# Fitting an antibody Fv to a helix and loop of a plant O-methyltransferase dimerisation domain

A surface where helices give way to a loop poses a mixed chemical problem. Hydrophobic side chains lie beside charged ones and exposed backbone, so a binder has to cover the nonpolar parts without stranding the polar groups. The target here offers such a surface. It is an O-methyltransferase dimerisation domain-containing protein from rosid plants, possibly just one domain of it.

Target sequence: MGSDQLEVIVDLKRPKQEESFCYAVQLLSTNILIKSLQATIELGIFDIIAKAGEGAKLSALEIVAQLPTNNLDAVVMVDRILRMLAGHSVLTCSVVADNQRVYSHNNVSKCFVTHEDGVSLGSLISLLDDKVYSDSWGRKCGWRHV

Starting Fv: VH: QVQLVQSGAEVKKPGESVKVSCKASGYVFTYSDTHWVRQAPGQGLEWMGWIYAKRGKTQYNEKFKGRVTITADKSTSTAYMELSSLRSEDTAVYYCARLNILSAYWGQGTTVTVSS VL: DIQMTQSPSSLSASVGDRVTITCKASQNIDKGLAWYQQKPGKAPKLLISSATILQSGVPSRFSGSGSGTDFTLTISSLQPEDFATYFCQQFYSYPYTFGQGTKVEIK

All structures and effects on binding below are a model's predictions, plausible but never measured. Residues are numbered sequentially along each chain, not by an antibody scheme. Antibody residues carry VH or VL, and all others belong to the target.

In the starting model, CDR-H1 lies against the helical residues Leu43, Asp47, Ile48 and Lys51. CDR-H3 meets the helix bearing Leu61, Val64 and Ala65 and the following loop, where VL also reaches Asn70 and Leu72. Each variant is compared with the parent sequence, meaning the best design up to that point.

## VH N100M / VL Y94K

This variant is predicted to impair binding severely. In the parent, VH Asn100 of CDR-H3 hydrogen-bonds to the backbone of Val64, Ala65 and Leu67, while VL Tyr94 of CDR-L3 only grazes Asn70. The variant cannot be placed on the target with confidence.

Backbone groups at the end of a helix often need outside partners, which an amide can supply and methionine cannot. That makes N100M the likelier cause, although the new lysine may contribute. Neither edit is kept.

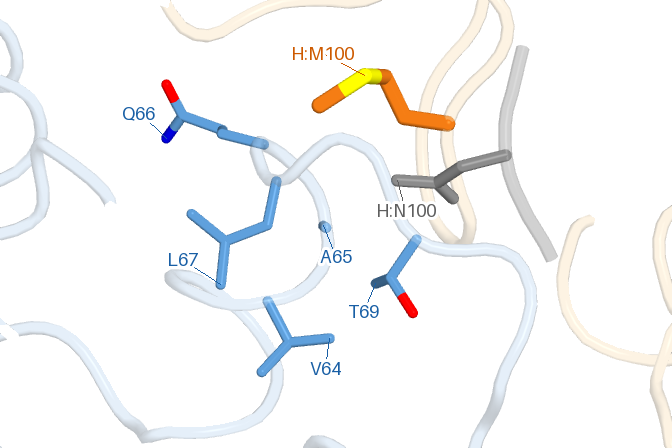
VH N100M beside Val64, Ala65, Gln66, Leu67 and Thr69, with the old side chain gray, the new one orange and target residues blue. Throughout, dashed lines are the polar contacts of just the one model drawn; the text counts only contacts that most of the models share.

## VH Y27R/V28T

With Y27R/V28T, the modelled interaction gets weaker. VH Val28 in CDR-H1 packs against Asp47, Ile48 and Lys51, and threonine no longer reaches Asp47. VH Tyr27 brushes Lys51 and Gln66, whereas arginine stays near only the like-charged Lys51.

Gln66 also loses its hydrogen bond with VH Ser32 and its packing with VH Arg98, and VH Leu102 leaves Leu72. New packing on Val64, Ala65 and Leu72 from other residues apparently fails to compensate. The more polar pair may seat CDR-H1 less well, and the parent sequence stays.

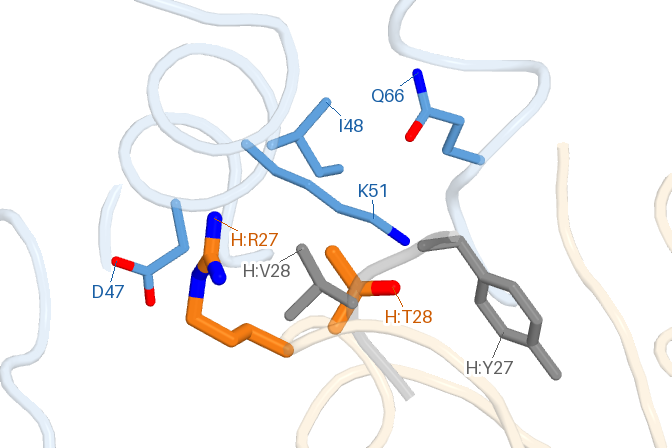
VH Y27R/V28T with Asp47, Ile48, Lys51 and Gln66.

## VH Y31K / VL Y96N

The pair ranks far worse and yields no reliable pose. In the parent, VH Tyr31 lies over Leu43, Gly44 and Asp47, and VL Tyr96 hydrogen-bonds to Asn70.

Glycine leaves room for a flat ring to approach closely. Lysine might pair with Asp47 but cannot offer that broad face, and asparagine at VL 96 is probably too short to stand in for tyrosine. Either loss could be responsible, so both tyrosines remain.

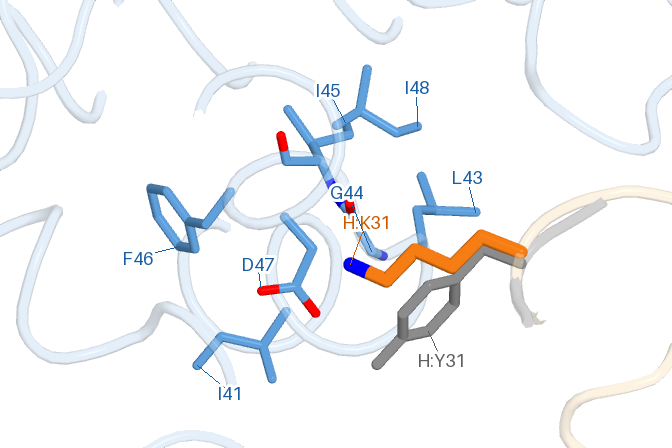
VH Y31K laid onto the parent's pose, with the target stretch from Ile41 to Ile48.

## VH Y27F/L102T

Y27F/L102T gives a poorer predicted binder, whose position on the target is uncertain. Y27F merely removes a hydroxyl from a residue at the rim. VH Leu102, in CDR-H3, rests on a hydrophobic patch made of Leu61, Val64, Ala65 and Leu72.

Threonine is shorter and brings a hydroxyl to that nonpolar surface, so L102T is the more plausible cause, though it is not tested alone. Both edits are dropped.

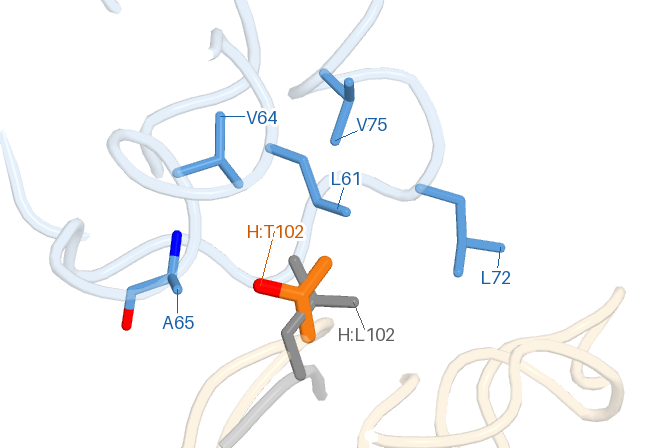
VH L102T with Leu61, Val64, Ala65, Leu72 and Val75.

## VH L102F

L102F is predicted to improve binding. Phenylalanine keeps the leucine's contacts with Leu61, Val64, Ala65 and Leu72 and extends to Val75, suggesting that the patch has room for a larger hydrophobic group.

Its neighbours settle in too. VH Asn100 gains a hydrogen bond to the Thr69 backbone, the backbone of VH Ile101 bonds to Asn70, and VH Ser103 packs against Ala65, while VL Ile53 loses touch with Leu72. As the only edit, L102F earns the credit and enters the parent sequence.

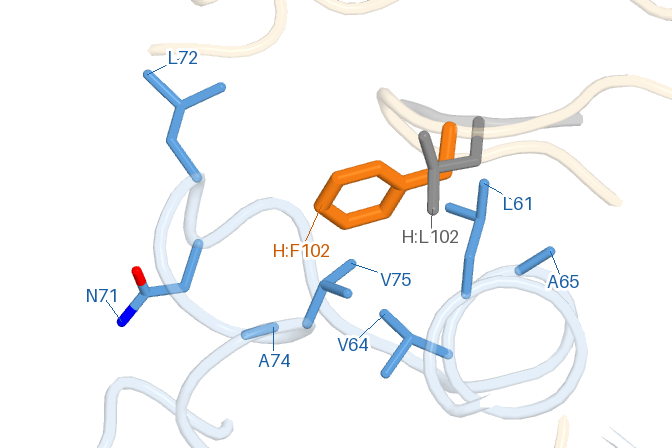
VH L102F among Leu61, Val64, Ala65, Asn71, Leu72, Ala74 and Val75.

## VH H35I/N100F

Here the modelled interaction gets much weaker, and no dependable pose emerges. VH His35 has only a glancing contact with Arg144, but VH Asn100 in this parent bonds to the backbone of Val64, Leu67 and Thr69.

A phenyl ring cannot make those bonds and may crowd the turn. The aromatic bulk that suits VH 102 thus seems misplaced at VH 100, though H35I could also disturb the antibody's own packing. The parent is unchanged.

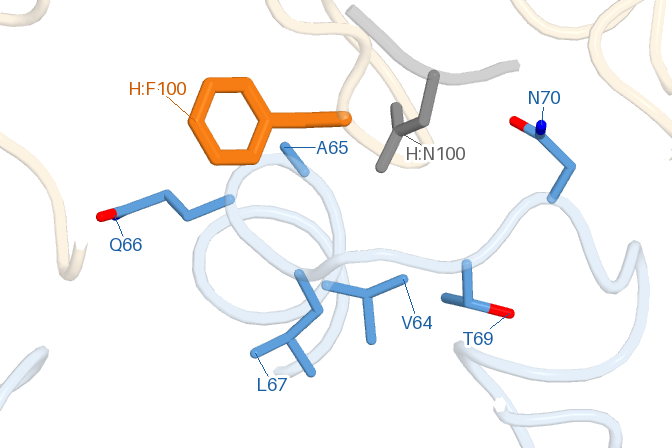
VH N100F laid onto the parent's pose, with Val64 through Asn70.

## VH I101H

On its own, I101H is predicted to be harmful. VH Ile101 packs against Asn70 and Leu72 and bonds to Asn70 through its own backbone. Histidine keeps the packing, but its hydrogen bond goes to the backbone of Asn70.

VH Asn100 loses its bond to Thr69, and VL Asp30 leaves Leu72. VH Lys54 and VH Arg55 gain salt bridges with Glu42, evidently without offsetting the cost. A polar ring may fit this loop less well than an aliphatic side chain, and isoleucine stays.

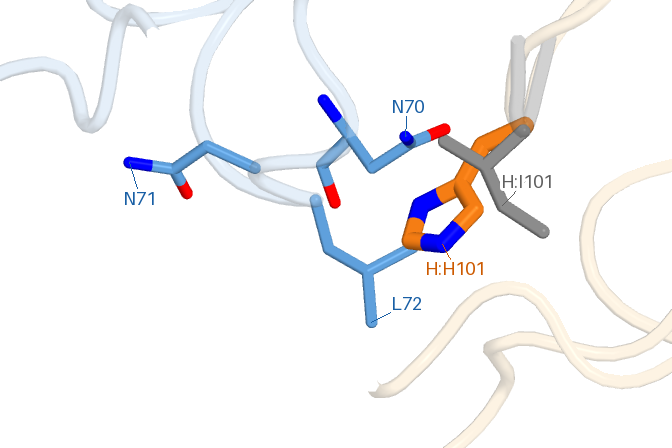
VH I101H beside Asn70, Asn71 and Leu72.

## VH D33W

D33W makes a far poorer predicted binder. In the current parent, VH Asp33 of CDR-H1 packs against Pro68, forms a salt bridge with Arg144 and hydrogen-bonds to His145. With tryptophan there, the model finds no convincing placement.

Aromatic rings often stack well on proline, but this one removes the negative charge and probably needs more space than is available. The edit is discarded.

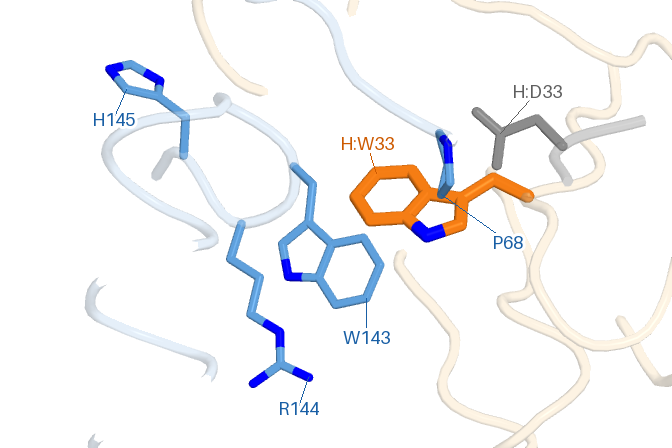
VH D33W with Pro68, Trp143, Arg144 and His145.

## VH F102L / VL K31R

This combination ranks worse. Returning VH 102 to leucine gives up Val75, while VL 31 in CDR-L1 only skims Leu72 as either lysine or arginine. The VH Asn100 bond to Thr69 and the VH Ser103 packing on Ala65, which arrived with phenylalanine, disappear, as does the VL Asp30 contact with Leu72.

The Glu42 salt bridges appear again, along with a bond from the VL Phe91 backbone to Asn70, yet they do not rescue the variant. Because the result mirrors L102F, losing the ring is the likely explanation. The parent keeps VH Phe102 and VL Lys31.

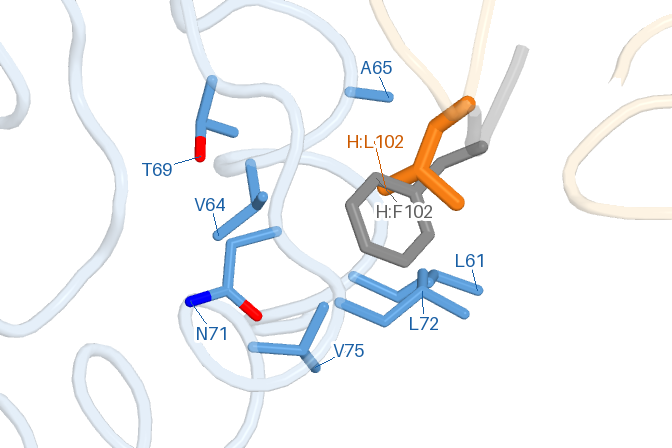
VH F102L with Leu61, Val64, Ala65, Thr69, Asn71, Leu72 and Val75.

## VH D33I/N100E

D33I/N100E is predicted to be very harmful, leaving no trustworthy pose. Isoleucine cannot reproduce the polar links of VH Asp33 to Arg144 and His145. Glutamate is longer than VH Asn100 and cannot donate hydrogen bonds, so it would probably point a negative charge at backbone carbonyls.

Polarity alone therefore seems insufficient at VH 100, although the two effects cannot be separated. Neither edit is carried forward.

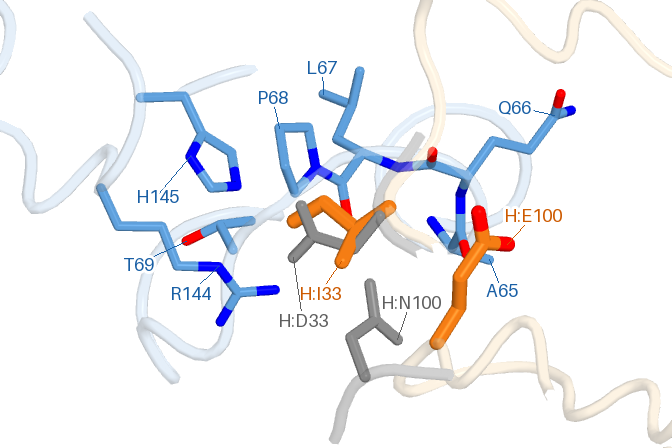
VH D33I/N100E laid onto the parent's pose, with Ala65 through Thr69, Arg144 and His145.

## VH I101V / VL F91L

Together these edits give a better predicted binder. VH Val101 retains the isoleucine's packing on Asn70 and Leu72 and its backbone bond to Asn70. In CDR-L3, VL Phe91 packs against Asn70, whereas VL Leu91 hydrogen-bonds to it through the backbone. VH Asn100 also gains packing on Ala65.

Both side chains shrink while staying hydrophobic, which may let Asn70 nestle closer to the antibody's main chain. Which edit matters more is unknown, and both join the parent sequence.

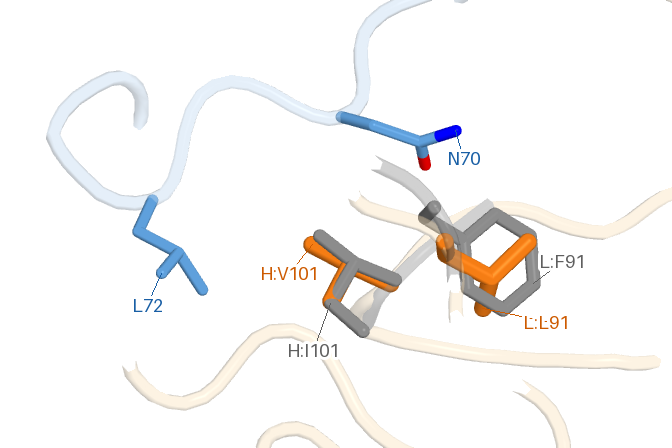
VH I101V and VL F91L around Asn70 and Leu72.

## VH S32T

S32T is predicted to be harmless, ranking about level with the parent. VH Ser32 hydrogen-bonds to the Gln66 backbone, while threonine packs against Gln66 instead. The added methyl group may repay the lost bond, which suggests that this bond is not essential. With nothing gained, serine stays.

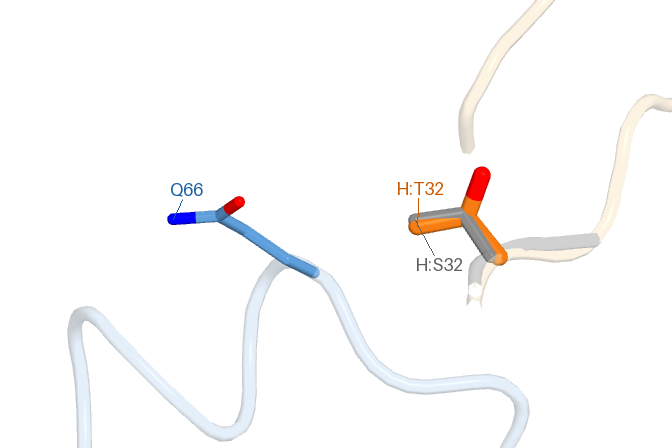
VH S32T next to Gln66.

## VH F102N

F102N is predicted to impair binding greatly, and the pose becomes unreliable. VH Phe102 covers Leu61, Val64, Ala65, Leu72 and Val75. Asparagine is too small to span them, and their side chains offer its amide no partner.

This single edit supports the view that VH 102 is a hydrophobic anchor, with phenylalanine ahead of leucine and polar residues disfavored. Phenylalanine is retained.

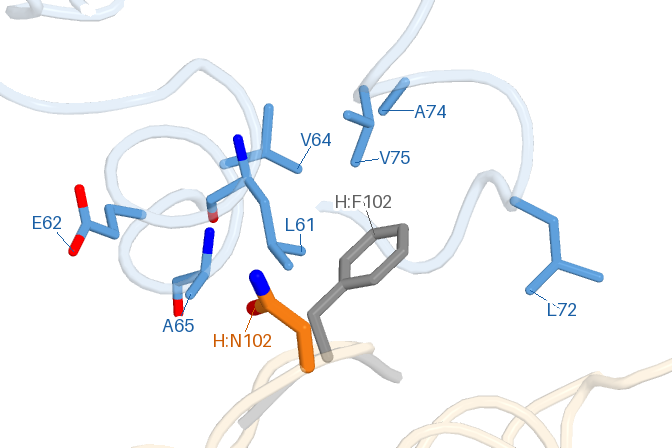
VH F102N laid onto the parent's pose, with Leu61, Glu62, Val64, Ala65, Leu72, Ala74 and Val75.

## VH Y27A/V28D

The modelled interaction weakens sharply with Y27A/V28D. Of the contacts that VH Val28 makes with Asp47, Ile48 and Lys51, aspartate keeps only Lys51. VH Ala27 loses the tyrosine's light touch on Lys51 and only grazes Gln66. The VH Ser32 bond to Gln66 goes too, while VH Tyr52 gains packing on His145 and VL Lys31 on Leu72.

A carboxylate is probably unwelcome beside Asp47 and the nonpolar Ile48, and removing the tyrosine ring may loosen CDR-H1. The parent sequence stands.

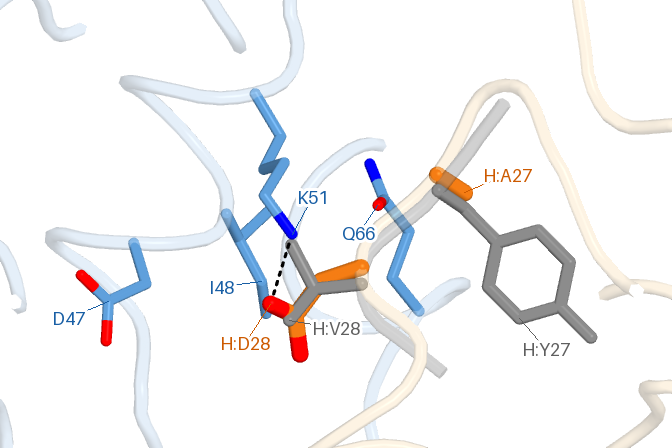
VH Y27A/V28D with Asp47, Ile48, Lys51 and Gln66.

## VH V28I/T30I

V28I/T30I is predicted to be helpful. VH Ile28 packs against Asp47 and Lys51, giving up the valine's contact with Ile48, which VH Tyr31 now picks up. VH 30 makes no lasting target contact as threonine or isoleucine. Elsewhere, VL Lys31 gains packing on Leu72 and the VL Leu91 bond to Asn70 is lost.

The added nonpolar bulk may reseat CDR-H1 on the helix, but the contacts do not clearly explain the gain or assign it to either edit. Both are kept.

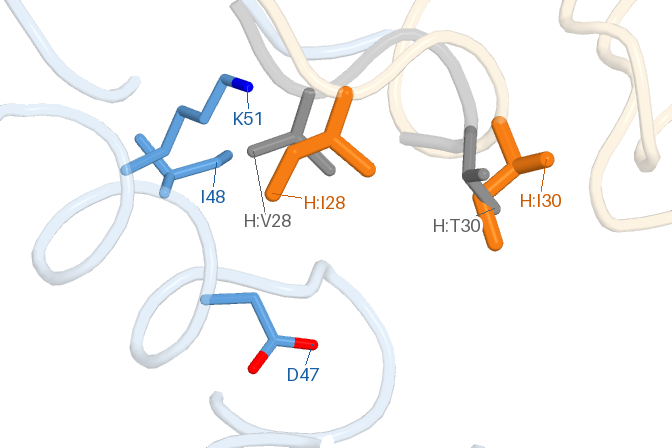
VH V28I/T30I with Asp47, Ile48 and Lys51.

## The resulting Fv

The best design overall carries VH V28I/T30I/I101V/L102F and VL F91L. It is a far better predicted binder than the starting Fv, and its interface is modelled with confidence.

Final Fv: VH: QVQLVQSGAEVKKPGESVKVSCKASGYIFIYSDTHWVRQAPGQGLEWMGWIYAKRGKTQYNEKFKGRVTITADKSTSTAYMELSSLRSEDTAVYYCARLNVFSAYWGQGTTVTVSS VL: DIQMTQSPSSLSASVGDRVTITCKASQNIDKGLAWYQQKPGKAPKLLISSATILQSGVPSRFSGSGSGTDFTLTISSLQPEDFATYFCQQLYSYPYTFGQGTKVEIK

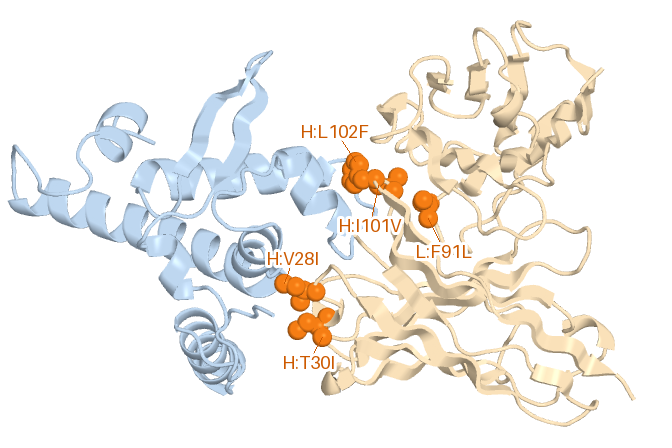
The whole final complex, with the target pale blue, the binder pale orange and side chains that differ from the start as orange spheres.

## What this target wants from a binder

The predictions favor a CDR-H3 that pairs a hydrophobic anchor with backbone recognition. VH 102 does best as phenylalanine, spanning the patch from Leu61 to Val75. VH Asn100 supplies a small neutral amide to the backbone of Val64, Ala65, Leu67 and Thr69, helped by VH Ser103 at Ala65. Every variant replacing that asparagine ranks far worse, though each carries a second edit. Around Asn70, the models prefer compact aliphatic residues at VH 101 and VL 91, with VL Tyr96 as a hydrogen-bond partner.

In CDR-H1, they favor a branched hydrophobe at VH 28 and tyrosine at VH 31 over Leu43, Gly44, Asp47 and Ile48, on evidence from paired edits. VH 32 accepts serine or threonine. Aspartate is best kept at VH 33 beside Pro68, even though its links to Arg144 and His145 are not a steady feature of the models.

The predictions argue against small polar residues at VH 102, histidine at VH 101, tryptophan at VH 33, and probably nonpolar or acidic residues at VH 100 and polar ones at VH 28. Salt bridges from VH Lys54 and VH Arg55 to Glu42 occur in the final design but also in poorer variants, so they appear to be no substitute for a well-fitted CDR-H3.